Scientist: The target is an ArsR family transcriptional regulator from Halonotius roseus, possibly just one domain of it: MLIPISSVSRIRVIEAFTRNASRRLSTDDIARLSDTKPSVARSQTQRLSELGIIEAVDGEENTFELNSDDEIGQLLRQLEGVVLKRLLEGEE

The starting design is a 93-residue minibinder: MSVAELARELYERYLRERPDRAYFESDFFFIFGYVVSVIGKYGLKDDDPLRDILRRLKEFARRFKAEVTDPEDREAVAAFEGIFDELLARLDA

Predicted starting complex, target first:
């Protein structure tokens, strides 16, 4: 079953963060990684920041990272770890 | 039979029954379908990390449901709670 991708710009932006969980990402990075227009990446980043799922990096303009204290951010990071482990087992 | 096969079946049923609630604009609703679809897509297996994810997600859904005011949106969240219950029961079987 394919993951539904219609109206899913937020999911693509979230996946940019979970697949790069140790990185600090600019909004330009996010647009490229999520394959979205810069204006969409900015809008989704703003909303995710307001929800507390990501947070702005202190002292860096337009740069964000997953919020390590947020329950949803923690859950998404944990899920990505499980997925990665499964994929690596399949590659041998 | 597997938790992944069950996840695929339950999510497909959800989408057939609630096509207008696949992605509503509520703040956190998207996460429920996303996690269920990932379990099915990647064939995730019975293990403690997956069980922990499902327990945490179910509790989050319970709290989120209390904040949702639209009855149809609330029923959609409750449907995901039911899905998480079925998946957890499969893992605990």
């Amino acid at each position: 079953m394919l993951i539904p991708i219609s109206s899913v710009s937020r999911i693509r932006v979230i996946e940019a963060f979970t697949r790069n969980a140790s990185r600090r990402l600019s909004t330009d990075d996010i647009a490229r990684l999520s394959d979205t227009k810069p204006s969409v990446a900015r809008s989704q980043t703003q909303r995710l920041s307001e929800l507390g799922i990501i947070e702005a990096v202190d002292g860096e303009e337009n740069t964000f990272e997953l919020n390590s204290d947020d329950e949803i951010g923690q859950l998404l990071r944990q899920l990505e770890g499980v997925v990665l482990k499964r994929l690596l087992e399949g590659e041998e | 039979m597997s938790v992944a096969e069950l996840a695929r079946e339950l999510y497909e049923r959800y989408l057939r029954e609630r096509p207008d609630r696949a992605y509503f604009e509520s703040d956190f609703f998207f996460i429920f379908g996303y996690v269920v679809s990932v379990i099915g897509k990647y064939g995730l297996k019975d293990d403690d990390p997956l069980r922990d994810i499902l327990r945490r997600l179910k509790e989050f859904a319970r709290r989120f449901k209390a904040e949702v005011t639209d009855p149809e949106d609330r029923e959609a969240v409750a449907a995901f709670e039911g899905i998480f219950d079925e998946l957890l029961a499969r893992l605990d079987a």

How does it sit?

Colleague: Mainly through its second and third helices. The binder's Phe28, Ile31, Tyr34, Val38, Ile53, Leu57 and Phe60 cover a hydrophobic target surface that includes Ile72, Leu75, Leu76 and Leu79. Around that, the binder's Asp27 pairs with target Arg47 and its Arg63 with target Glu71, while the loop after helix 2 lies against target Arg86. All the structures are computed, so every effect on binding is a prediction and none is a measurement.

Scientist: Say we put Ile53Ser into the binder. Gain, loss, or no real change?

Colleague: A large predicted loss. The binder's Ile53, on helix 3, rests against target Leu75, Gln78 and Leu79, and with serine no reliable complex emerges. A small polar side chain probably leaves those leucines poorly covered. The starting design remains our template, the best so far, on which each step builds.

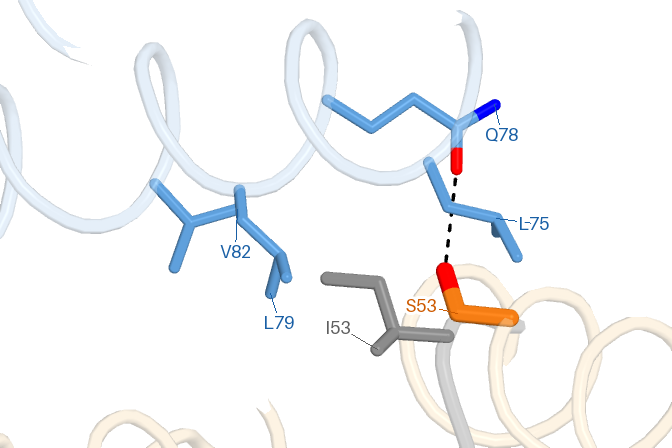
Binder Ile53Ser beside target Leu75, Gln78, Leu79 and Val82, with the old side chain gray, the new one orange and target residues blue. Each close-up shows one of several predicted models, with close polar atoms joined by dashes; the text follows the consensus of the predictions, so the two can differ.

Scientist: Would Lys41Asn make the binder better?

Colleague: Probably not; it looks about the same. Lys41, on binder helix 2, has no consistent partner here, and asparagine only grazes target Leu2 and Ile3. Binder Phe60 gains contact with target Glu71 while binder Tyr23 leaves target Pro4. We keep the template.

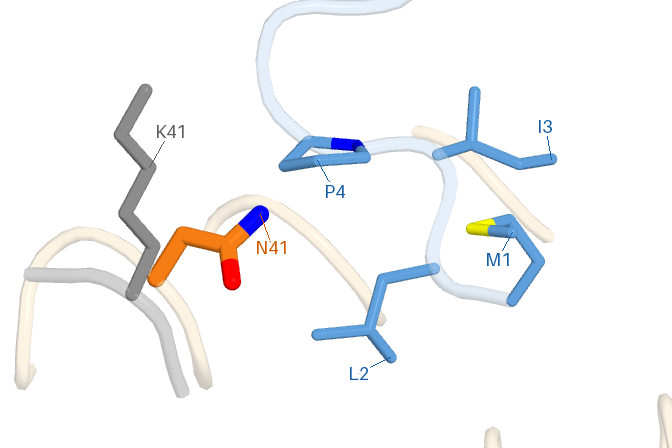
Binder Lys41Asn near target Met1, Leu2, Ile3 and Pro4.

Scientist: Does Ser37Thr reduce the predicted affinity?

Colleague: No, it leaves it roughly as is. At this spot on binder helix 2, neither serine nor threonine holds a contact with the target. An extra methyl group apparently adds too little reach, and the serine stays.

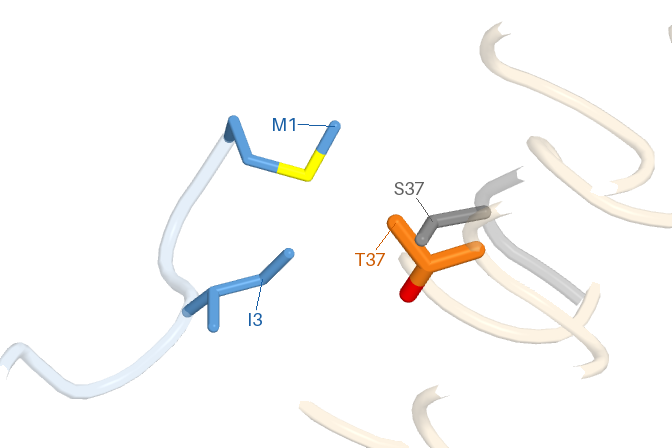
Binder Ser37Thr with target Met1 and Ile3.

Scientist: Rate Ser37Leu: helps, hurts, or neutral?

Colleague: It's predicted to help. Leucine reaches target Ile5, which the serine does not engage. Given the threonine result, the position seems to reward a longer hydrocarbon side chain that can span the gap. This becomes the template.

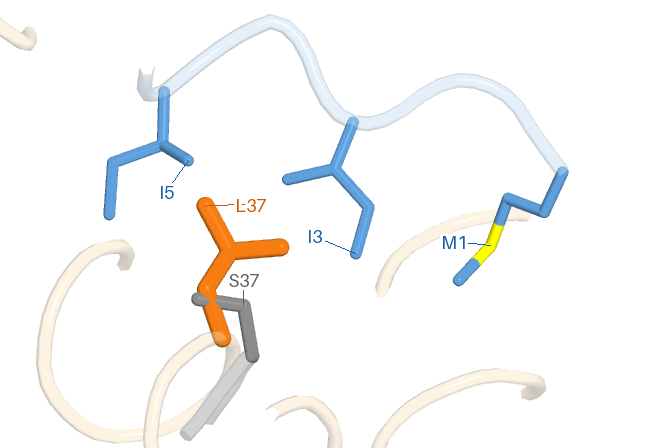
Binder Ser37Leu with target Met1, Ile3 and Ile5.

Scientist: Suppose we add Ser26Glu. Gain, loss, or neither?

Colleague: No real change is predicted. Ser26, in the binder loop before helix 2, has a backbone hydrogen bond to target Arg10. Glutamate only brushes that arginine and forms no salt bridge, but binder Asp27 picks up a backbone bond to it, which may compensate. We keep Ser26.

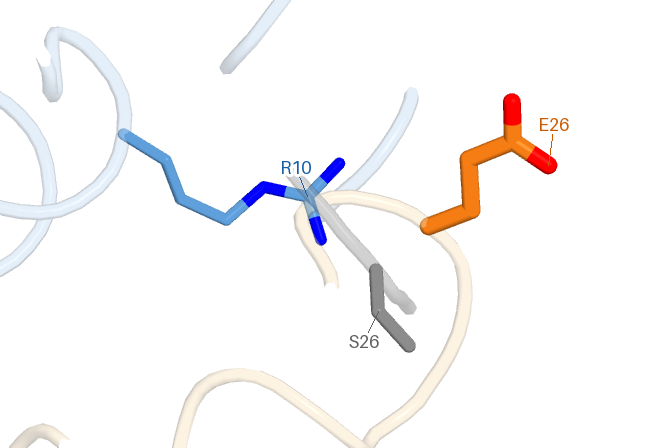
Binder Ser26Glu beside target Arg10.

Scientist: Would Tyr42Gly improve things?

Colleague: Probably not; it looks far worse. Tyr42, at the end of binder helix 2, lies against target Val83, whereas glycine just skims target Arg86. Losing the ring uncovers a hydrophobic spot, and glycine may also loosen the helix. The tyrosine stays.

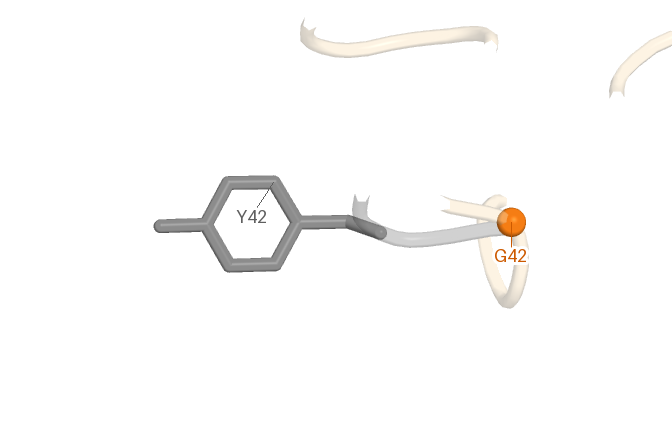
Binder Tyr42Gly, with the old binder laid onto the new pose and no target residue near enough to draw.

Scientist: Does Arg63Val weaken binding?

Colleague: Yes, in the prediction it does. Arg63, on binder helix 3, forms a salt bridge with target Glu71. Valine is short and uncharged and finds no lasting partner, so the missing charge pair is the likely cost. We keep the arginine.

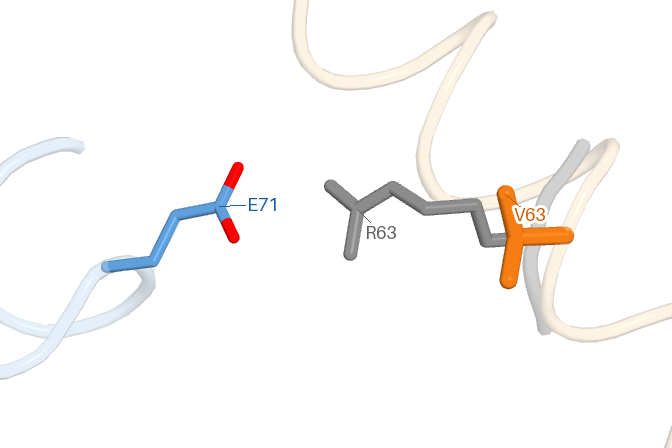
Binder Arg63Val opposite target Glu71.

Scientist: Take Lys41Asn again, now with Leu37 in place. Helps, hurts, or neutral?

Colleague: It's predicted to hurt badly. In this template the binder's Lys41 has a salt bridge with target Glu15, which it lacks in the starting design. Asparagine gives that up for a faint touch on target Ile3. That may be why the same mutation is harmless in one background and costly in another. Lys41 stays.

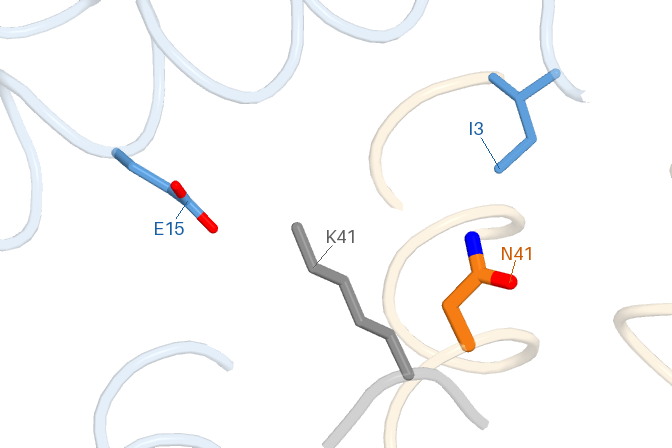
Binder Lys41Asn with target Ile3 and Glu15.

Scientist: Say we introduce Leu50Glu. Gain, loss, or no real change?

Colleague: A large predicted loss. Leu50, on binder helix 3, only grazes target Val82, yet with glutamate the complex no longer settles convincingly, even with target Lys85 and Arg86 nearby. So slight a contact hardly explains that; perhaps the leucine supports the binder's own fold. The template stands.

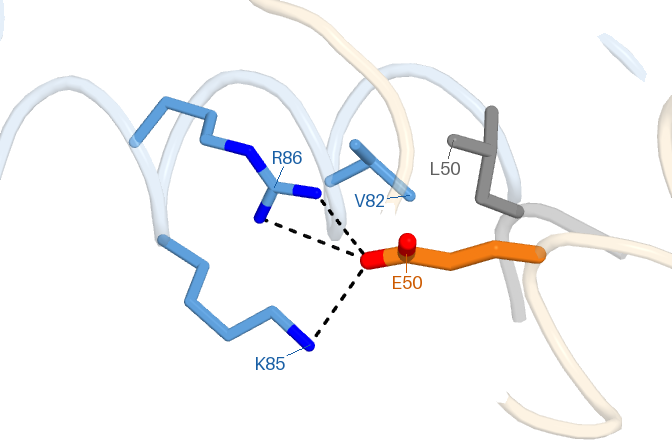
Binder Leu50Glu near target Val82, Lys85 and Arg86.

Scientist: Would Lys41Pro make a better binder?

Colleague: Probably not; it looks much worse. The salt bridge from binder Lys41 to target Glu15 goes, and no trustworthy binding arrangement remains. Proline has neither the charge nor a backbone NH, so it may also distort helix 2. We leave it out.

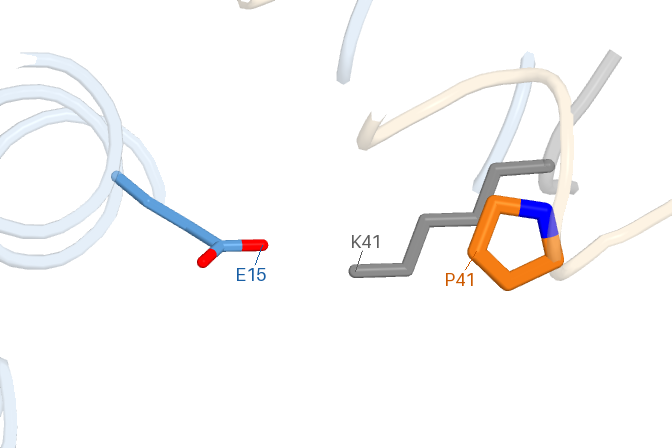
Binder Lys41Pro opposite target Glu15.

Scientist: Does Leu50Trp lower the predicted affinity?

Colleague: Yes, sharply. Tryptophan lies against target Leu79 and Val82, making more contact than the leucine does, but the binder moves. Its Val35 gains target Leu79, while its Val38 loses that residue, its Leu44 leaves target Val82, and its Gly43 loses a backbone hydrogen bond to target Arg86. The ring seems too bulky for the existing fit, so Leu50 stays.

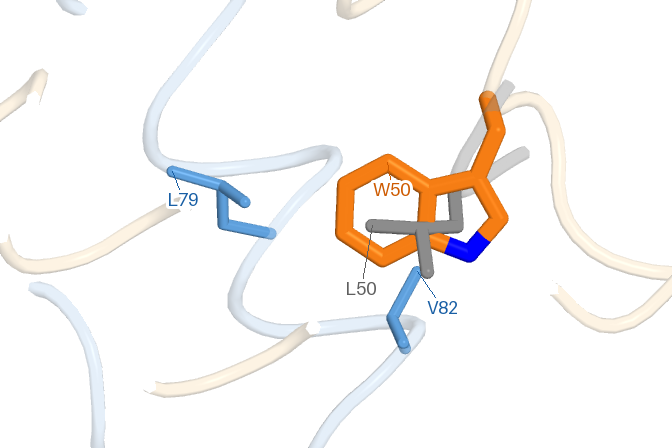
Binder Leu50Trp against target Leu79 and Val82.

Scientist: How would you rate Gly43Arg?

Colleague: It's expected to hurt. This binder loop position keeps its backbone hydrogen bond to target Arg86, but now brings a positive charge close to it. Binder Asp47 also loses a salt bridge with target Lys85, though binder Ile53 gains target Val82. Repulsion or a loop shape that prefers glycine could be responsible. We keep Gly43.

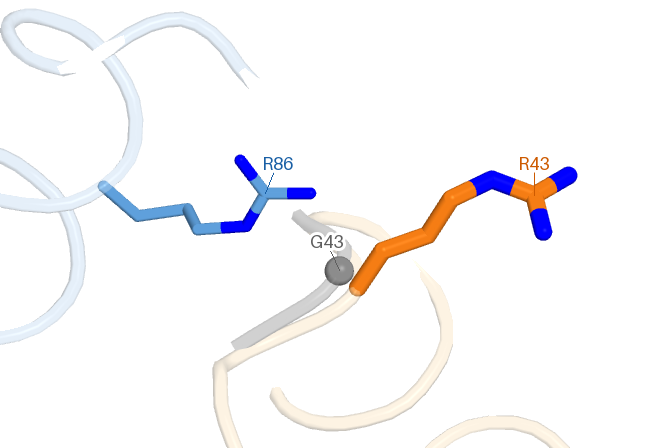
Binder Gly43Arg beside target Arg86.

Scientist: And with Tyr34Met, do we gain, lose, or stay level?

Colleague: We lose heavily in the prediction. From the middle of binder helix 2, Tyr34 touches target Ile5, Ile11, Ile14, Leu76 and Leu79, and hydrogen-bonds to target Thr18. Methionine yields no dependable complex. It is hydrophobic too, but presumably can't replace the broad ring and its hydroxyl. Tyr34 stays.

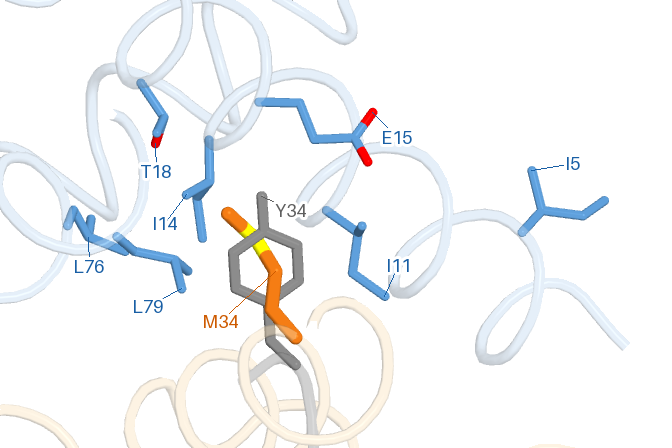
Binder Tyr34Met among target Ile5, Ile11, Ile14, Glu15, Thr18, Leu76 and Leu79.

Scientist: Would Glu12Phe be an improvement?

Colleague: Probably not; it looks far worse. Glu12, on binder helix 1, has no regular target partner. Phenylalanine reaches target Leu2 and binder Asp27 gains contact with target Arg47, but binder Tyr34 loses target Leu79. Disturbing that tyrosine may outweigh the gains, though the contacts don't fully explain so large a drop. The template is unchanged.

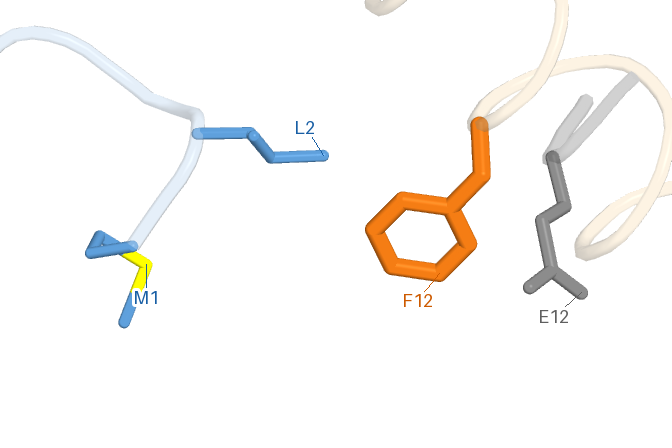
Binder Glu12Phe near target Met1 and Leu2.

Scientist: Does Phe30Ala reduce affinity for the target?

Colleague: No, it's predicted to raise it. Phe30, on binder helix 2, touches target Ile14 and the target's own Ile53. Alanine sits against target Arg10 instead, and binder Ile31 takes over both isoleucines. Binder Phe24 also gains target Pro4, although binder Arg56 loses its hydrogen bond to target Gln74. Removing the ring plausibly lets its neighbor seat better. This is the new template.

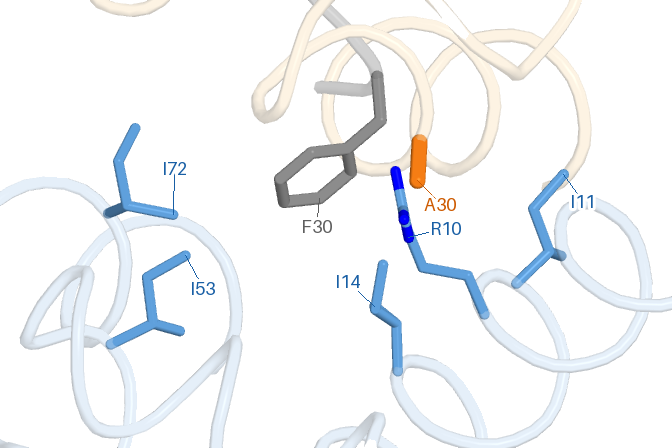
Binder Phe30Ala with target Arg10, Ile11, Ile14, Ile53 and Ile72.

Scientist: Rate Phe24Glu: helps, hurts, or neutral?

Colleague: It helps, by prediction. In the loop before helix 2, the binder's Phe24 leans on target Pro4. Glutamate instead lies against target Val8, with a backbone hydrogen bond to target Arg10. The new salt bridge to Arg10 comes from binder Glu25, and binder Phe29 gains target Val8 and Ile11, so the benefit seems to come from the whole stretch resettling.

That apparently outweighs binder Ile31 leaving target Ile72, and binder Lys41 and Tyr42 both losing their bonds to target Glu15. We carry Glu24 into the template.

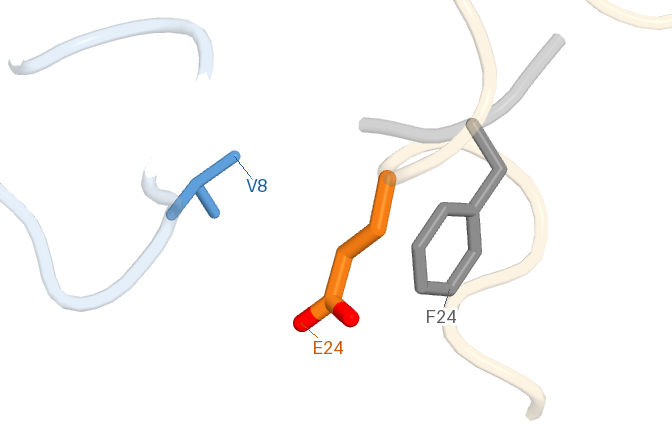
Binder Phe24Glu beside target Val8, with the old binder laid onto the new pose.

Scientist: Say we make Phe60Trp. Gain, loss, or no real change?

Colleague: A large predicted loss. Like Phe60 on binder helix 3, tryptophan touches target Ile72, but the binder is displaced. Its Glu24 and Phe29 lose target Val8, and its Glu25 loses the bridge to target Arg10. The larger ring probably levers that stretch out of place. We keep Phe60.

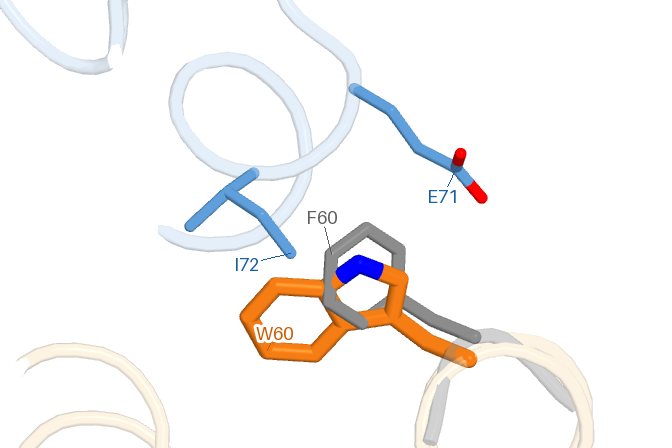
Binder Phe60Trp beside target Glu71 and Ile72.

Scientist: Would Phe60Glu make the binder better?

Colleague: Probably not; it looks far worse, with no credible complex. The mutation replaces the ring against target Ile72 with a negative charge, close to target Glu71. Together with tryptophan, that suggests the site needs a hydrophobic side chain of limited size. The template stands.

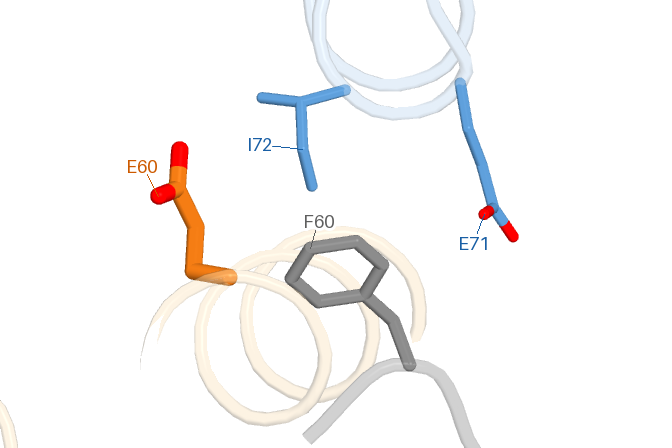
Binder Phe60Glu near target Glu71 and Ile72, with the variant laid onto the earlier design's pose.

Scientist: Which design comes out best overall?

Colleague: The one carrying Ser37Leu, Phe30Ala and Phe24Glu. It's predicted to bind far better than the start, and its modeled interface is confident. Its sequence is: MSVAELARELYERYLRERPDRAYEESDFFAIFGYVVLVIGKYGLKDDDPLRDILRRLKEFARRFKAEVTDPEDREAVAAFEGIFDELLARLDA

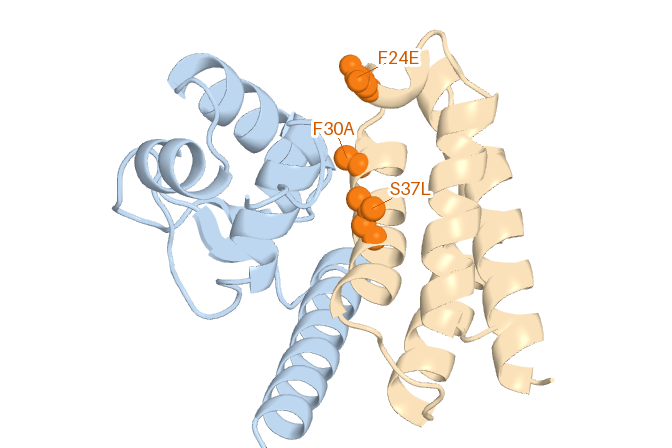
The final complex, with the target pale blue, the binder pale orange and the side chains that differ from the start as orange spheres.

Scientist: So what does this target want from a binder?

Colleague: The predictions favor a closely fitted hydrophobic center. That means binder Tyr34 among target Ile11, Ile14, Leu76 and Leu79, binder Ile53 against target Leu79, and binder Phe60 on target Ile72. They also favor binder Tyr42 covering target Val83, a leucine at binder position 37 to reach target Ile5, and a small residue at binder position 30, which seems to make room for its neighbor Ile31.

At the edges, they favor the binder's acidic stretch of Glu24, Glu25 and Asp27 facing target Arg10 and Arg47, its Arg63 opposite target Glu71, and its Gly43 beside target Arg86. Lysine looks the safest choice at binder position 41, though its partner depends on the background.

They argue against serine at binder position 53, glutamate or tryptophan at 50 or 60, proline at 41, and stripping the rings from 34 or 42. A new contact, like that of phenylalanine at binder position 12, is no advantage in these predictions when the central fit suffers.